Biochemist: Two sequences frame this discussion. The target is a YpoC-like domain-containing protein from Bacillaceae, possibly one domain of a longer chain: MSRFHTDLFQAWKKKSPEIGLLFREKKYQQAVSPMQSNLKQFKQALALLNGTDESVLDVNTLKHKPINVVERMLYIEENLSQYHAFIQLQALYEELEKLYAKVAILEAYQE
The binder is a nanobody, numbered straight along its chain, and this is the starting baseline: QVQLQESGGGLVQPGGSLRLSCAASGTGSSFSVAGWYRQAPGKERELVASILIGDYTYYAESVEGRFTISRDNVKNTLYLQMNSLKPEDTAMYYCRDYASRSWGQGTQVTVSS

Computed backbone of the complex, before any changes:
């Protein structure tokens, strides 16, 4: 099975509205656990795209990445109960999904 | 390696204003994702304001409308304009540069009548 055929983005799209509701209802502390889980899922998806492990995510090992992803991930990790961190996580997931599609096309042309 | 130097703290009357600056030196700093935190005695450090890519800003509810974060990428400096200061704003203020994972040393803000 190709690494580009992944359920990670569908899982995010299912969970994202639930997290959004927690913030809309000001249940900030209840958002911490699902924010943390989905940031971990994002890191796993980023590592998979780049053929590396989530424990080695730095600017020198990531060939395909959202702009400024390392500092954006750190911002989210330090602010899990903040609405603006949720907005950043949404943006990162959208950007990564587009990168998955781009890299799949590029690799299909390089065989 | 990045070093962050904060300035602009001090003693001020309630209702007063201060402007904090955080100058970055060394390689690797961009303030592309950056923030100001504060820590009052006996309390946890808290995010006060942040500025992200595209100049998207966030403010803690307690300071919204009174504080403004900004950056100058040419001078490699982060700012916090603090207006209508209250005694509850008394704290050590720290700048954070997420790209370099650096913290400043802190600058004390004391709001007292």
């Amino acid at each position: 099975m190709s690494r580009f055929h992944t359920d990670l983005f569908q899982a995010w799209k299912k969970k994202s509205p639930e997290i959004g509701l927690l913030f809309r209802e000001k249940k900030y502390q209840q958002a911490v656990s699902p924010m943390q889980s989905n940031l971990k899922q994002f890191k796993q998806a980023l590592a998979l795209l780049n053929g590396t492990d989530e424990s080695v995510l730095d600017v020198n090992t990531l060939k395909h990445k959202p702009i400024n992803v390392v500092e954006r991930m750190l911002y989210i990790e330090e602010n899990l109960s903040q609405y603006h961190a949720f907005i950043q996580l949404q943006a990162l997931y959208e950007e990564l999904e587009k990168l998955y599609a781009k890299v799949a096309i590029l690799e299909a042309y390089q065989e | 390696q990045v070093q962050l130097q904060e300035s602009g703290g001090g003693l001020v009357q309630p209702g007063g204003s201060l402007r904090l600056s955080c100058a970055a030196s060394g390689t690797g700093s961009s303030f592309s994702v950056a923030g100001w935190y504060r820590q009052a005695p006996g309390k946890e450090r808290e995010l006060v304001a942040s500025i992200l890519i595209g100049d998207y800003t966030y403010y803690a509810e307690s300071v919204e409308g009174r504080f403004t974060i900004s950056r100058d990428n040419v001078k490699n400096t982060l700012y916090l304009q603090m207006n209508s200061l209250k005694p509850e704003d008394t704290a050590m203020y720290y700048c954070r540069d997420y790209a370099s994972r650096s913290w400043g040393q802190g600058t004390q803000v004391t709001v007292s009548s």
Where do the two meet?

Structural biologist: Mostly on helical surface of the target, around Glu71, Arg72, Leu74, Tyr75, Glu78, His84 and Gln88, with Asn68 and Asn79 in loops. Both the structures and the binding effects here come out of calculation; nobody has measured them. In the starting model, the binder's Tyr98, in CDR3, lies against Glu71, Leu74 and Tyr75 and hydrogen-bonds to Asn79. Nearby, binder Arg96 forms a salt bridge with target Glu78. CDR1 and CDR2 cover the rest, much of it around target Tyr75.

Biochemist: Take Tyr98 first. The variant is Tyr98 to His, which keeps an aromatic ring but a smaller, more polar one. How does it fare?

Structural biologist: It is predicted to be strongly damaging, so the baseline stands. The model offers no dependable placement for His98. A likely reason is that the smaller, more polar ring replaces less of tyrosine's greasy surface beside Leu74 and Tyr75.

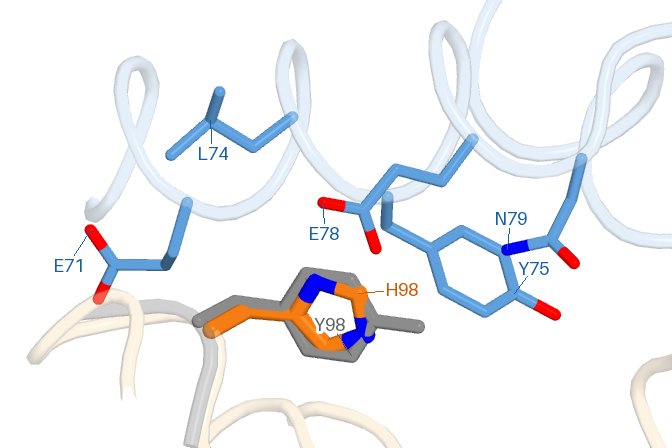
Close-up of Tyr98 to His, with the old side chain gray, the new one orange, and target residues Glu71, Leu74, Tyr75, Glu78 and Asn79 blue. Each close-up shows one of several predicted models, with close polar atoms joined by dashes; some don't hold up in repeat predictions, and the text doesn't count them.

Biochemist: Next, a double variant: Ser50 to Asn and Tyr98 to Ser. Ser50, in CDR2, packs on target Tyr75 and hydrogen-bonds to it; Tyr98 has the contacts already described. What does the pair do?

Structural biologist: Together the swaps are far inferior by the score, and neither is kept. Neither new side chain is placed with confidence. Serine lacks the ring that covers the target, which may contribute, but this variant alone can't divide the blame.

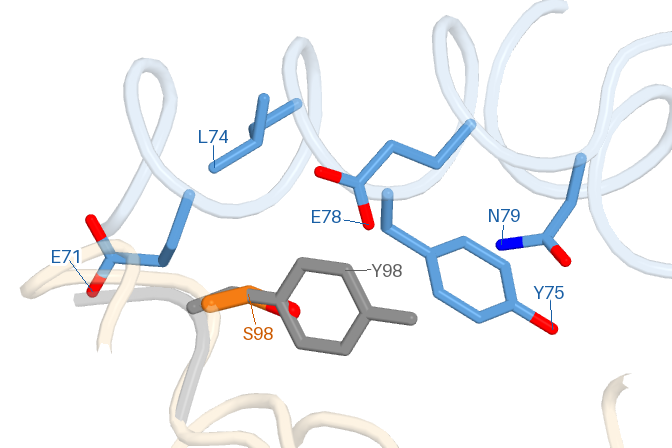
Close-up of Tyr98 to Ser, laid onto the earlier design's pose, with target residues Glu71, Leu74, Tyr75, Glu78 and Asn79.

Biochemist: Then separate them. Keep Ser50 and make only Tyr98 to Ser, giving up the ring over Glu71, Leu74 and Tyr75. What is the prediction?

Structural biologist: Strongly damaging again, with the baseline unchanged. Ser98 has no reliable modelled position. So losing Tyr98 to serine is enough for a large predicted penalty, probably because so small a side chain leaves the aromatic's packing unreplaced. The effect of Asn50 remains unknown.

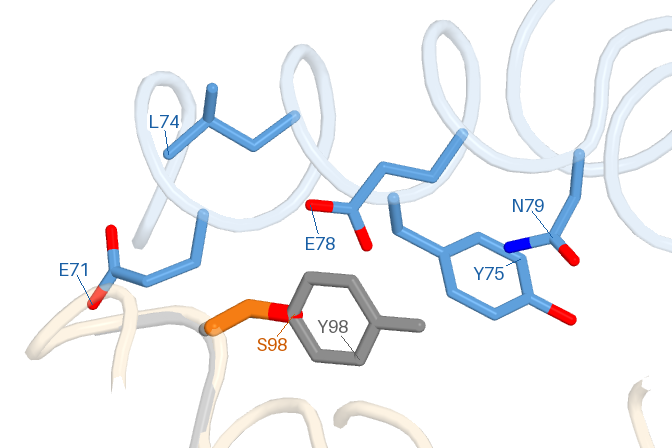
Close-up of Tyr98 to Ser as a single swap, with target residues Glu71, Leu74, Tyr75, Glu78 and Asn79.

Biochemist: What about a side chain that is greasy but not aromatic? Tyr98 to Leu could still cover Leu74 and Tyr75, though it can't replace tyrosine's side-chain hydrogen bond to Asn79.

Structural biologist: That variant is inferior by the score, plainly though not drastically, and isn't carried forward. The model is unsure where Leu98 goes. Perhaps hydrophobicity alone is a partial substitute for a ring that also carries a polar group.

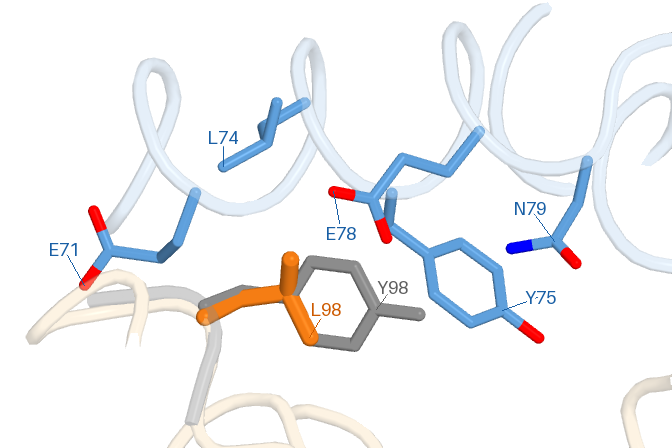
Close-up of Tyr98 to Leu, with target residues Glu71, Leu74, Tyr75, Glu78 and Asn79.

Biochemist: Back to CDR2, with Ser50 to Trp on its own. Serine is small and touches target Tyr75 through both packing and a hydrogen bond. Does a large aromatic suit that spot?

Structural biologist: The prediction is strongly damaging, and Ser50 stays. No trustworthy pose emerges for Trp50. Sheer size is the likeliest objection: tryptophan needs far more room than serine.

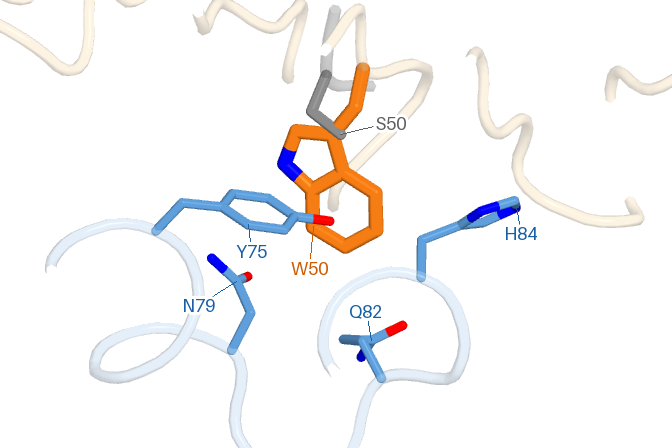
Close-up of Ser50 to Trp, with target residues Tyr75, Asn79, Gln82 and His84.

Biochemist: In CDR1, Val33 packs on target Glu71 and Tyr75. The variant is Val33 to Phe, trading a compact aliphatic side chain for a ring. What happens?

Structural biologist: It is predicted to be damaging, by a clear margin, so valine remains in the baseline. Phe33 isn't confidently positioned. The added bulk may be hard to fit where valine sits.

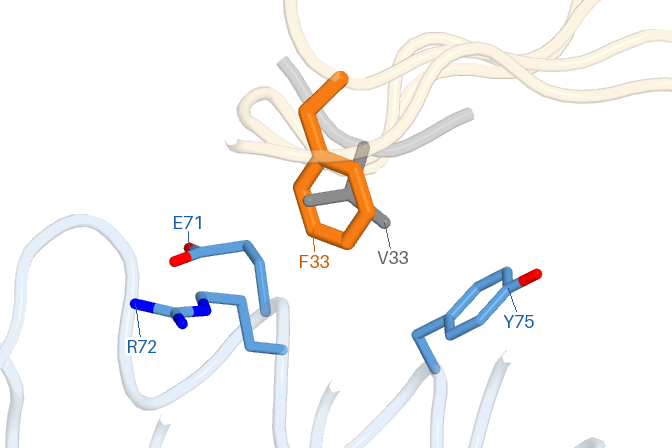
Close-up of Val33 to Phe, with target residues Glu71, Arg72 and Tyr75.

Biochemist: A larger ring at the same place, then, with a second swap: Val33 to Trp and Tyr58 to Ser. Tyr58 is in CDR2 and packs on target His84.

Structural biologist: The pair is far inferior by the score, and the baseline keeps both original residues. The model commits to a position for neither replacement. Bulk at 33 and a lost ring at 58 could each contribute; the double variant doesn't say how much.

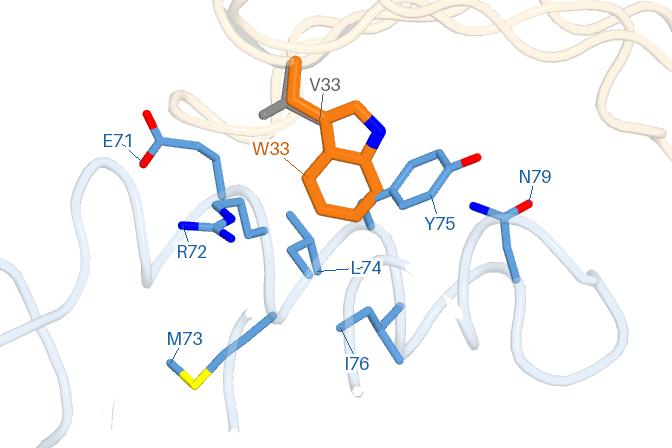
Close-up of Val33 to Trp, laid onto the earlier design's pose, with target residues Glu71, Arg72, Met73, Leu74, Tyr75, Ile76 and Asn79.

Biochemist: Another pair: Ser32 to Tyr and Tyr56 to Arg. Ser32, in CDR1, hydrogen-bonds to target Glu71. Tyr56, in CDR2, has no steady contact with the target. Is there room to gain?

Structural biologist: Not by this prediction: the combination is damaging, and neither swap is adopted. Both new side chains lack a confident placement. Tyrosine's bulk might disturb the small, polar contact at Ser32, but Arg56 arrives at the same time, so the cause stays open.

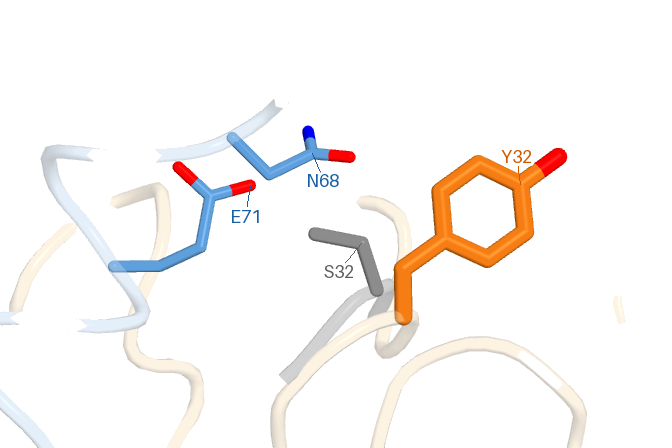
Close-up of Ser32 to Tyr, with target residues Asn68 and Glu71.

Biochemist: Now Ser50 to Ile with Tyr56 to Ala. That replaces the small polar residue touching target Tyr75 with a branched hydrophobic one, and trims a side chain that makes no steady contact.

Structural biologist: The result is far inferior by the score, and the baseline holds. Neither residue gets a clear modelled position. Isoleucine can't supply serine's side-chain hydrogen bonding and is bulkier, which is a plausible reason, though the alanine may matter too.

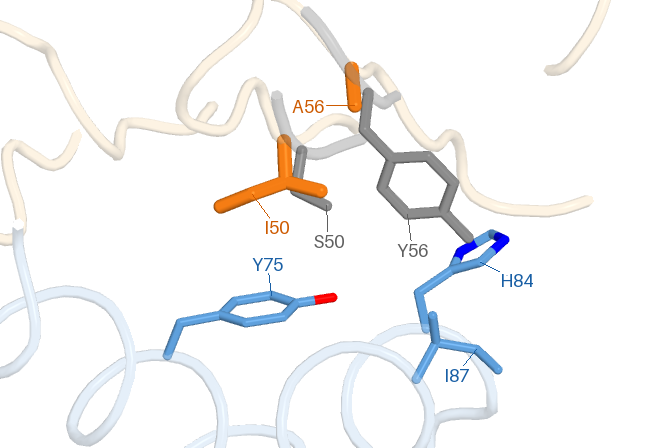
Close-up of Ser50 to Ile and Tyr56 to Ala, with target residues Tyr75, His84 and Ile87.

Biochemist: Return to Tyr98, this time Tyr98 to Asp. The tyrosine packs against Glu71 as well as Leu74 and Tyr75, so what does a negative charge do there?

Structural biologist: It is predicted to be strongly damaging and is left out. Asp98 has no credible modelled pose. Besides losing the ring, the variant puts an acid near the target's own Glu71 and Glu78, where like charges would be expected to repel.

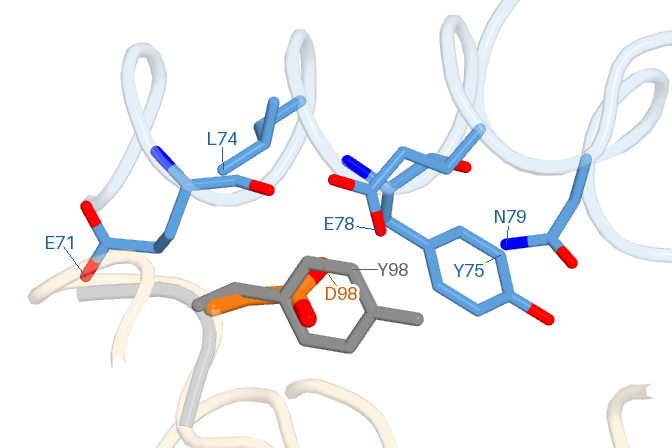
Close-up of Tyr98 to Asp, laid onto the earlier design's pose, with target residues Glu71, Leu74, Tyr75, Glu78 and Asn79.

Biochemist: A gentler change is Val33 to Ile, one extra carbon on the residue packed against Glu71 and Tyr75. Does that register?

Structural biologist: It is tolerated, with a score on par with the baseline, which keeps valine. Ile33 still packs on Glu71 and Tyr75, and also reaches Arg72. The similar size and greasy character probably explain why so little changes; the added contact brings no clear predicted gain.

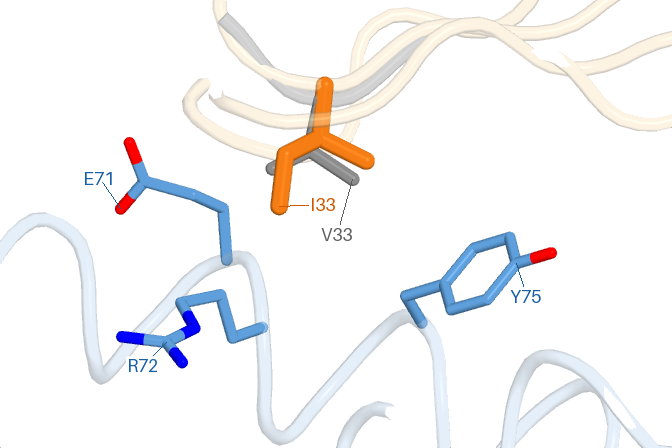
Close-up of Val33 to Ile, with target residues Glu71, Arg72 and Tyr75.

Biochemist: If an acid at 98 faces acidic neighbors, consider a base: Tyr98 to Arg, paired with Thr57 to Asp. Thr57 is in CDR2 and has no steady target contact. Can the positive charge stand in for the ring?

Structural biologist: Together they are predicted to be strongly damaging, so Thr57 and Tyr98 both stay. The modelling settles on no position for either new residue. Favorable charge near Glu71 may not make up for the lost aromatic surface, although Asp57 could also be hurting.

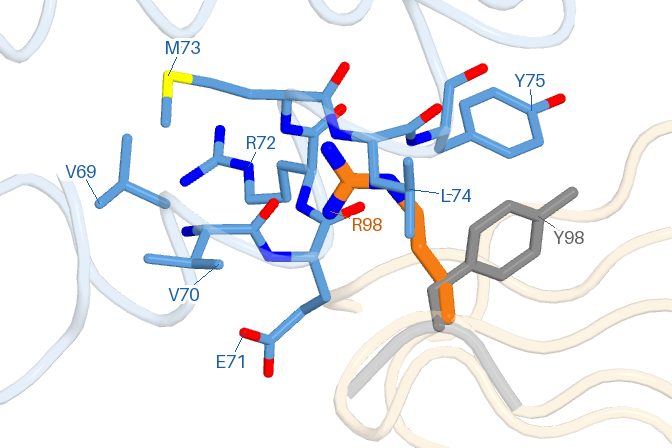
Close-up of Tyr98 to Arg, laid onto the earlier design's pose, with target residues Val69, Val70, Glu71, Arg72, Met73, Leu74 and Tyr75.

Biochemist: On to Leu52 in CDR2, which packs on target Tyr75 and Gln88. The variant is Leu52 to Met, exchanging a branched hydrophobic side chain for a longer, more flexible one.

Structural biologist: This one is predicted to be advantageous, and Met52 joins the baseline. Its listed contacts are the same two, Tyr75 and Gln88, so they don't explain the gain. Methionine's flexibility may let it fit a little better, but that is only a guess.

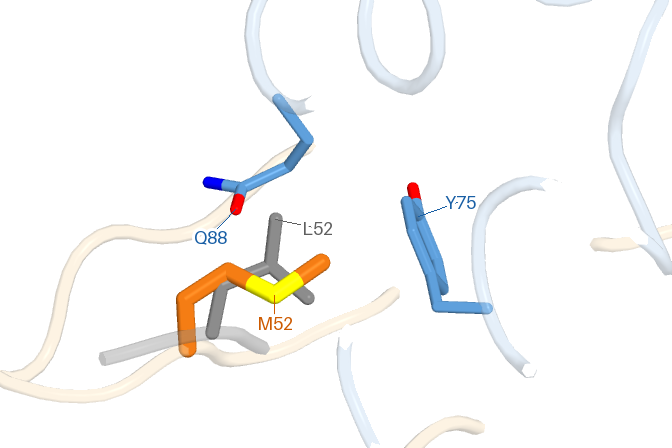
Close-up of Leu52 to Met, with target residues Tyr75 and Gln88.

Biochemist: With Met52 in place, try Tyr58 to Trp. The tyrosine packs on target His84; does a larger ring improve on it?

Structural biologist: By the score it is inferior, and Tyr58 stays. Yet Trp58 is placed, packing on His84 and also on Gln82. More contact isn't a better prediction here; perhaps the larger ring fits less comfortably, or the loss of tyrosine's hydroxyl matters.

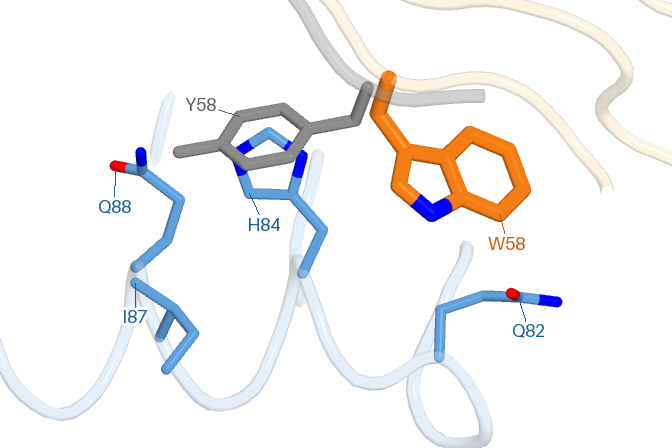
Close-up of Tyr58 to Trp, with target residues Gln82, His84, Ile87 and Gln88.

Biochemist: Revisit 52 with Met52 to Ile. Methionine touches Tyr75 and Gln88; isoleucine is also hydrophobic, but branched and stiffer.

Structural biologist: The swap is neutral by prediction, and the baseline retains methionine. Ile52 packs on the same Tyr75 and Gln88. Both side chains are greasy and of middling size, which probably suits this spot.

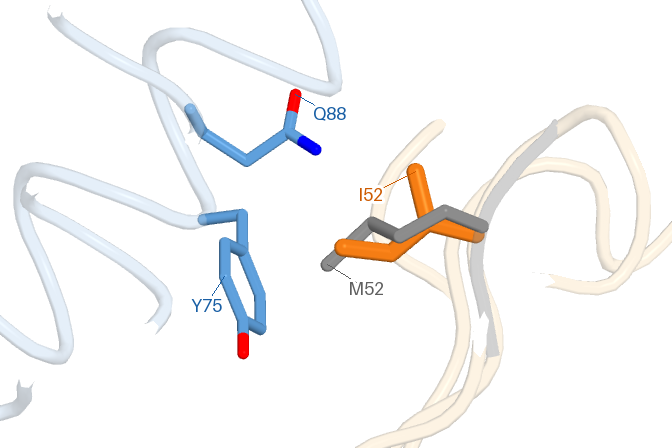
Close-up of Met52 to Ile, with target residues Tyr75 and Gln88.

Biochemist: Tyr56 has so far changed only alongside other residues. Alone, then: Tyr56 to Glu, at a position with no steady target contact. What does an acid do there?

Structural biologist: It is superior by the score, and Glu56 enters the baseline beside Met52. The new side chain hydrogen-bonds to target His84, and Met52 now packs on His84 too. Meanwhile, Tyr98 loses its hydrogen bond to Asn79 but keeps its packing. An acid is a natural polar partner for histidine, which may outweigh that loss.

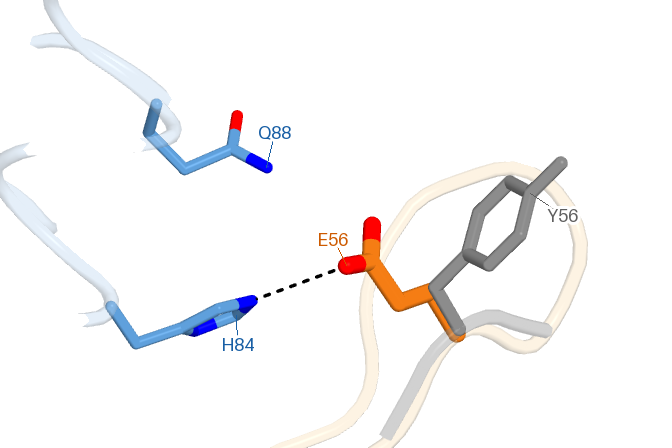
Close-up of Tyr56 to Glu, with target residues His84 and Gln88.

Biochemist: So Tyr98 now contributes packing alone, on Glu71, Leu74 and Tyr75. Does a smaller hydrophobic residue suffice? The variant is Tyr98 to Val with Phe31 to Leu, the latter in CDR1 and without steady target contact.

Structural biologist: The pair is predicted to be damaging, and both original residues stay. Val98 reaches only Leu74, and Leu31 still makes no steady contact. Elsewhere, Ser32 loses its hydrogen bond to Glu71, and framework Leu47 loses its packing on Tyr75. Valine's small size probably accounts for the reduced cover at 98, but the overall penalty belongs to the pair.

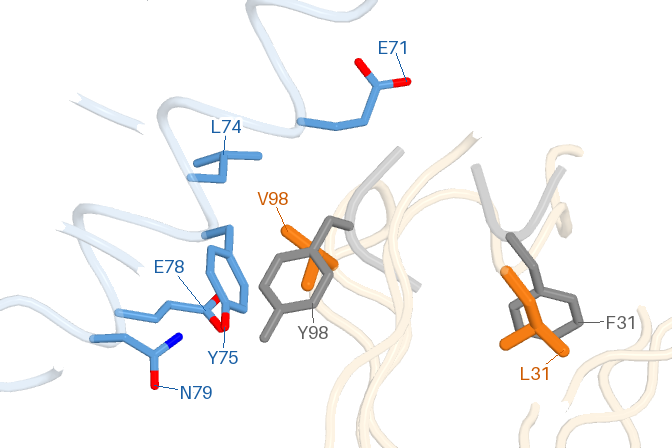
Close-up of Tyr98 to Val and Phe31 to Leu, with target residues Glu71, Leu74, Tyr75, Glu78 and Asn79.

Biochemist: One more pair: Ile53 to Tyr and Ala99 to Arg. Ile53, in CDR2, packs on target Ile67, Asn68 and Arg72. Ala99, in CDR3, makes only marginal contact with Glu71. How do these do?

Structural biologist: Together they are predicted to be advantageous, and both are carried forward. Tyr53 packs on Ile67 and Asn68 but no longer on Arg72, while Arg99 packs on Glu71. Tyrosine can offer both greasy and polar surface to that loop, and arginine's charge is opposite to glutamate's. Either could help; the gain can't be assigned to one.

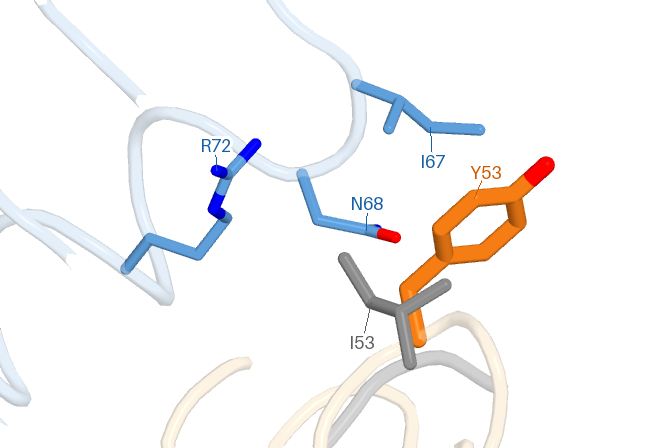
Close-up of Ile53 to Tyr, with target residues Ile67, Asn68 and Arg72.

Biochemist: That is the last variant. Which design stands as the overall best?

Structural biologist: The one carrying Met52, Tyr53, Glu56 and Arg99, predicted to be far superior to the start, with moderate confidence in its modelled interface: QVQLQESGGGLVQPGGSLRLSCAASGTGSSFSVAGWYRQAPGKERELVASIMYGDETYYAESVEGRFTISRDNVKNTLYLQMNSLKPEDTAMYYCRDYRSRSWGQGTQVTVSS

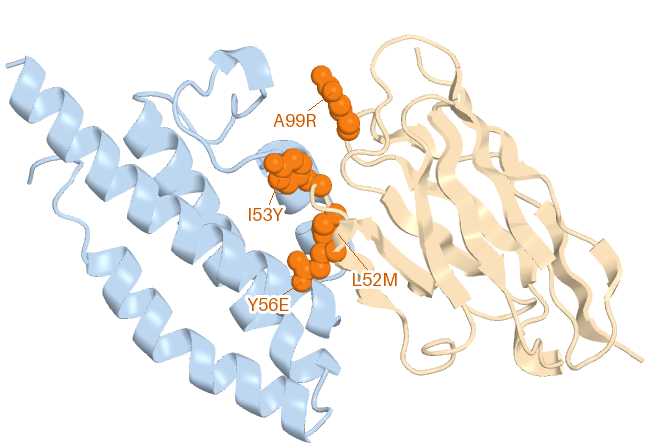
The whole final complex, with the target pale blue, the binder pale orange, and the side chains that differ from the start shown as orange spheres.

Biochemist: What, then, does this target want from a binder?

Structural biologist: The predictions favor a tyrosine at 98, lying across Glu71, Leu74 and Tyr75. Histidine, serine, leucine and aspartate each score worse there on their own, and arginine and valine do so in pairs. The hydrogen bond to Asn79 seems dispensable, since the baseline improves even as that bond disappears.

Biochemist: And around target Tyr75?

Structural biologist: Keep 33 compact and aliphatic: valine and isoleucine score alike, phenylalanine worse, and tryptophan fails in a pair. At 50, small, polar serine is the safe choice. Tryptophan is damaging alone, while asparagine and isoleucine are tested only in losing pairs. At 52, a medium-sized hydrophobic residue works, with methionine favored over leucine and level with isoleucine.

Biochemist: What about the His84 side and the edges?

Structural biologist: Glutamate at 56 is favored as a polar partner for His84, and tyrosine at 58 is preferred to tryptophan even though the latter touches more. Tyr53 beside Ile67 and Asn68, and Arg99 beside Glu71, are promising only as a pair. Arg96 to Glu78 and Ser32 to Glu71 persist in the final model; Arg96 is never varied, and Ser32 only in company, so their worth is inferred from contacts. The main things to avoid are losing the ring at 98, crowding 33 or 50 with large aromatics, and placing an acid at 98 near the target's glutamates.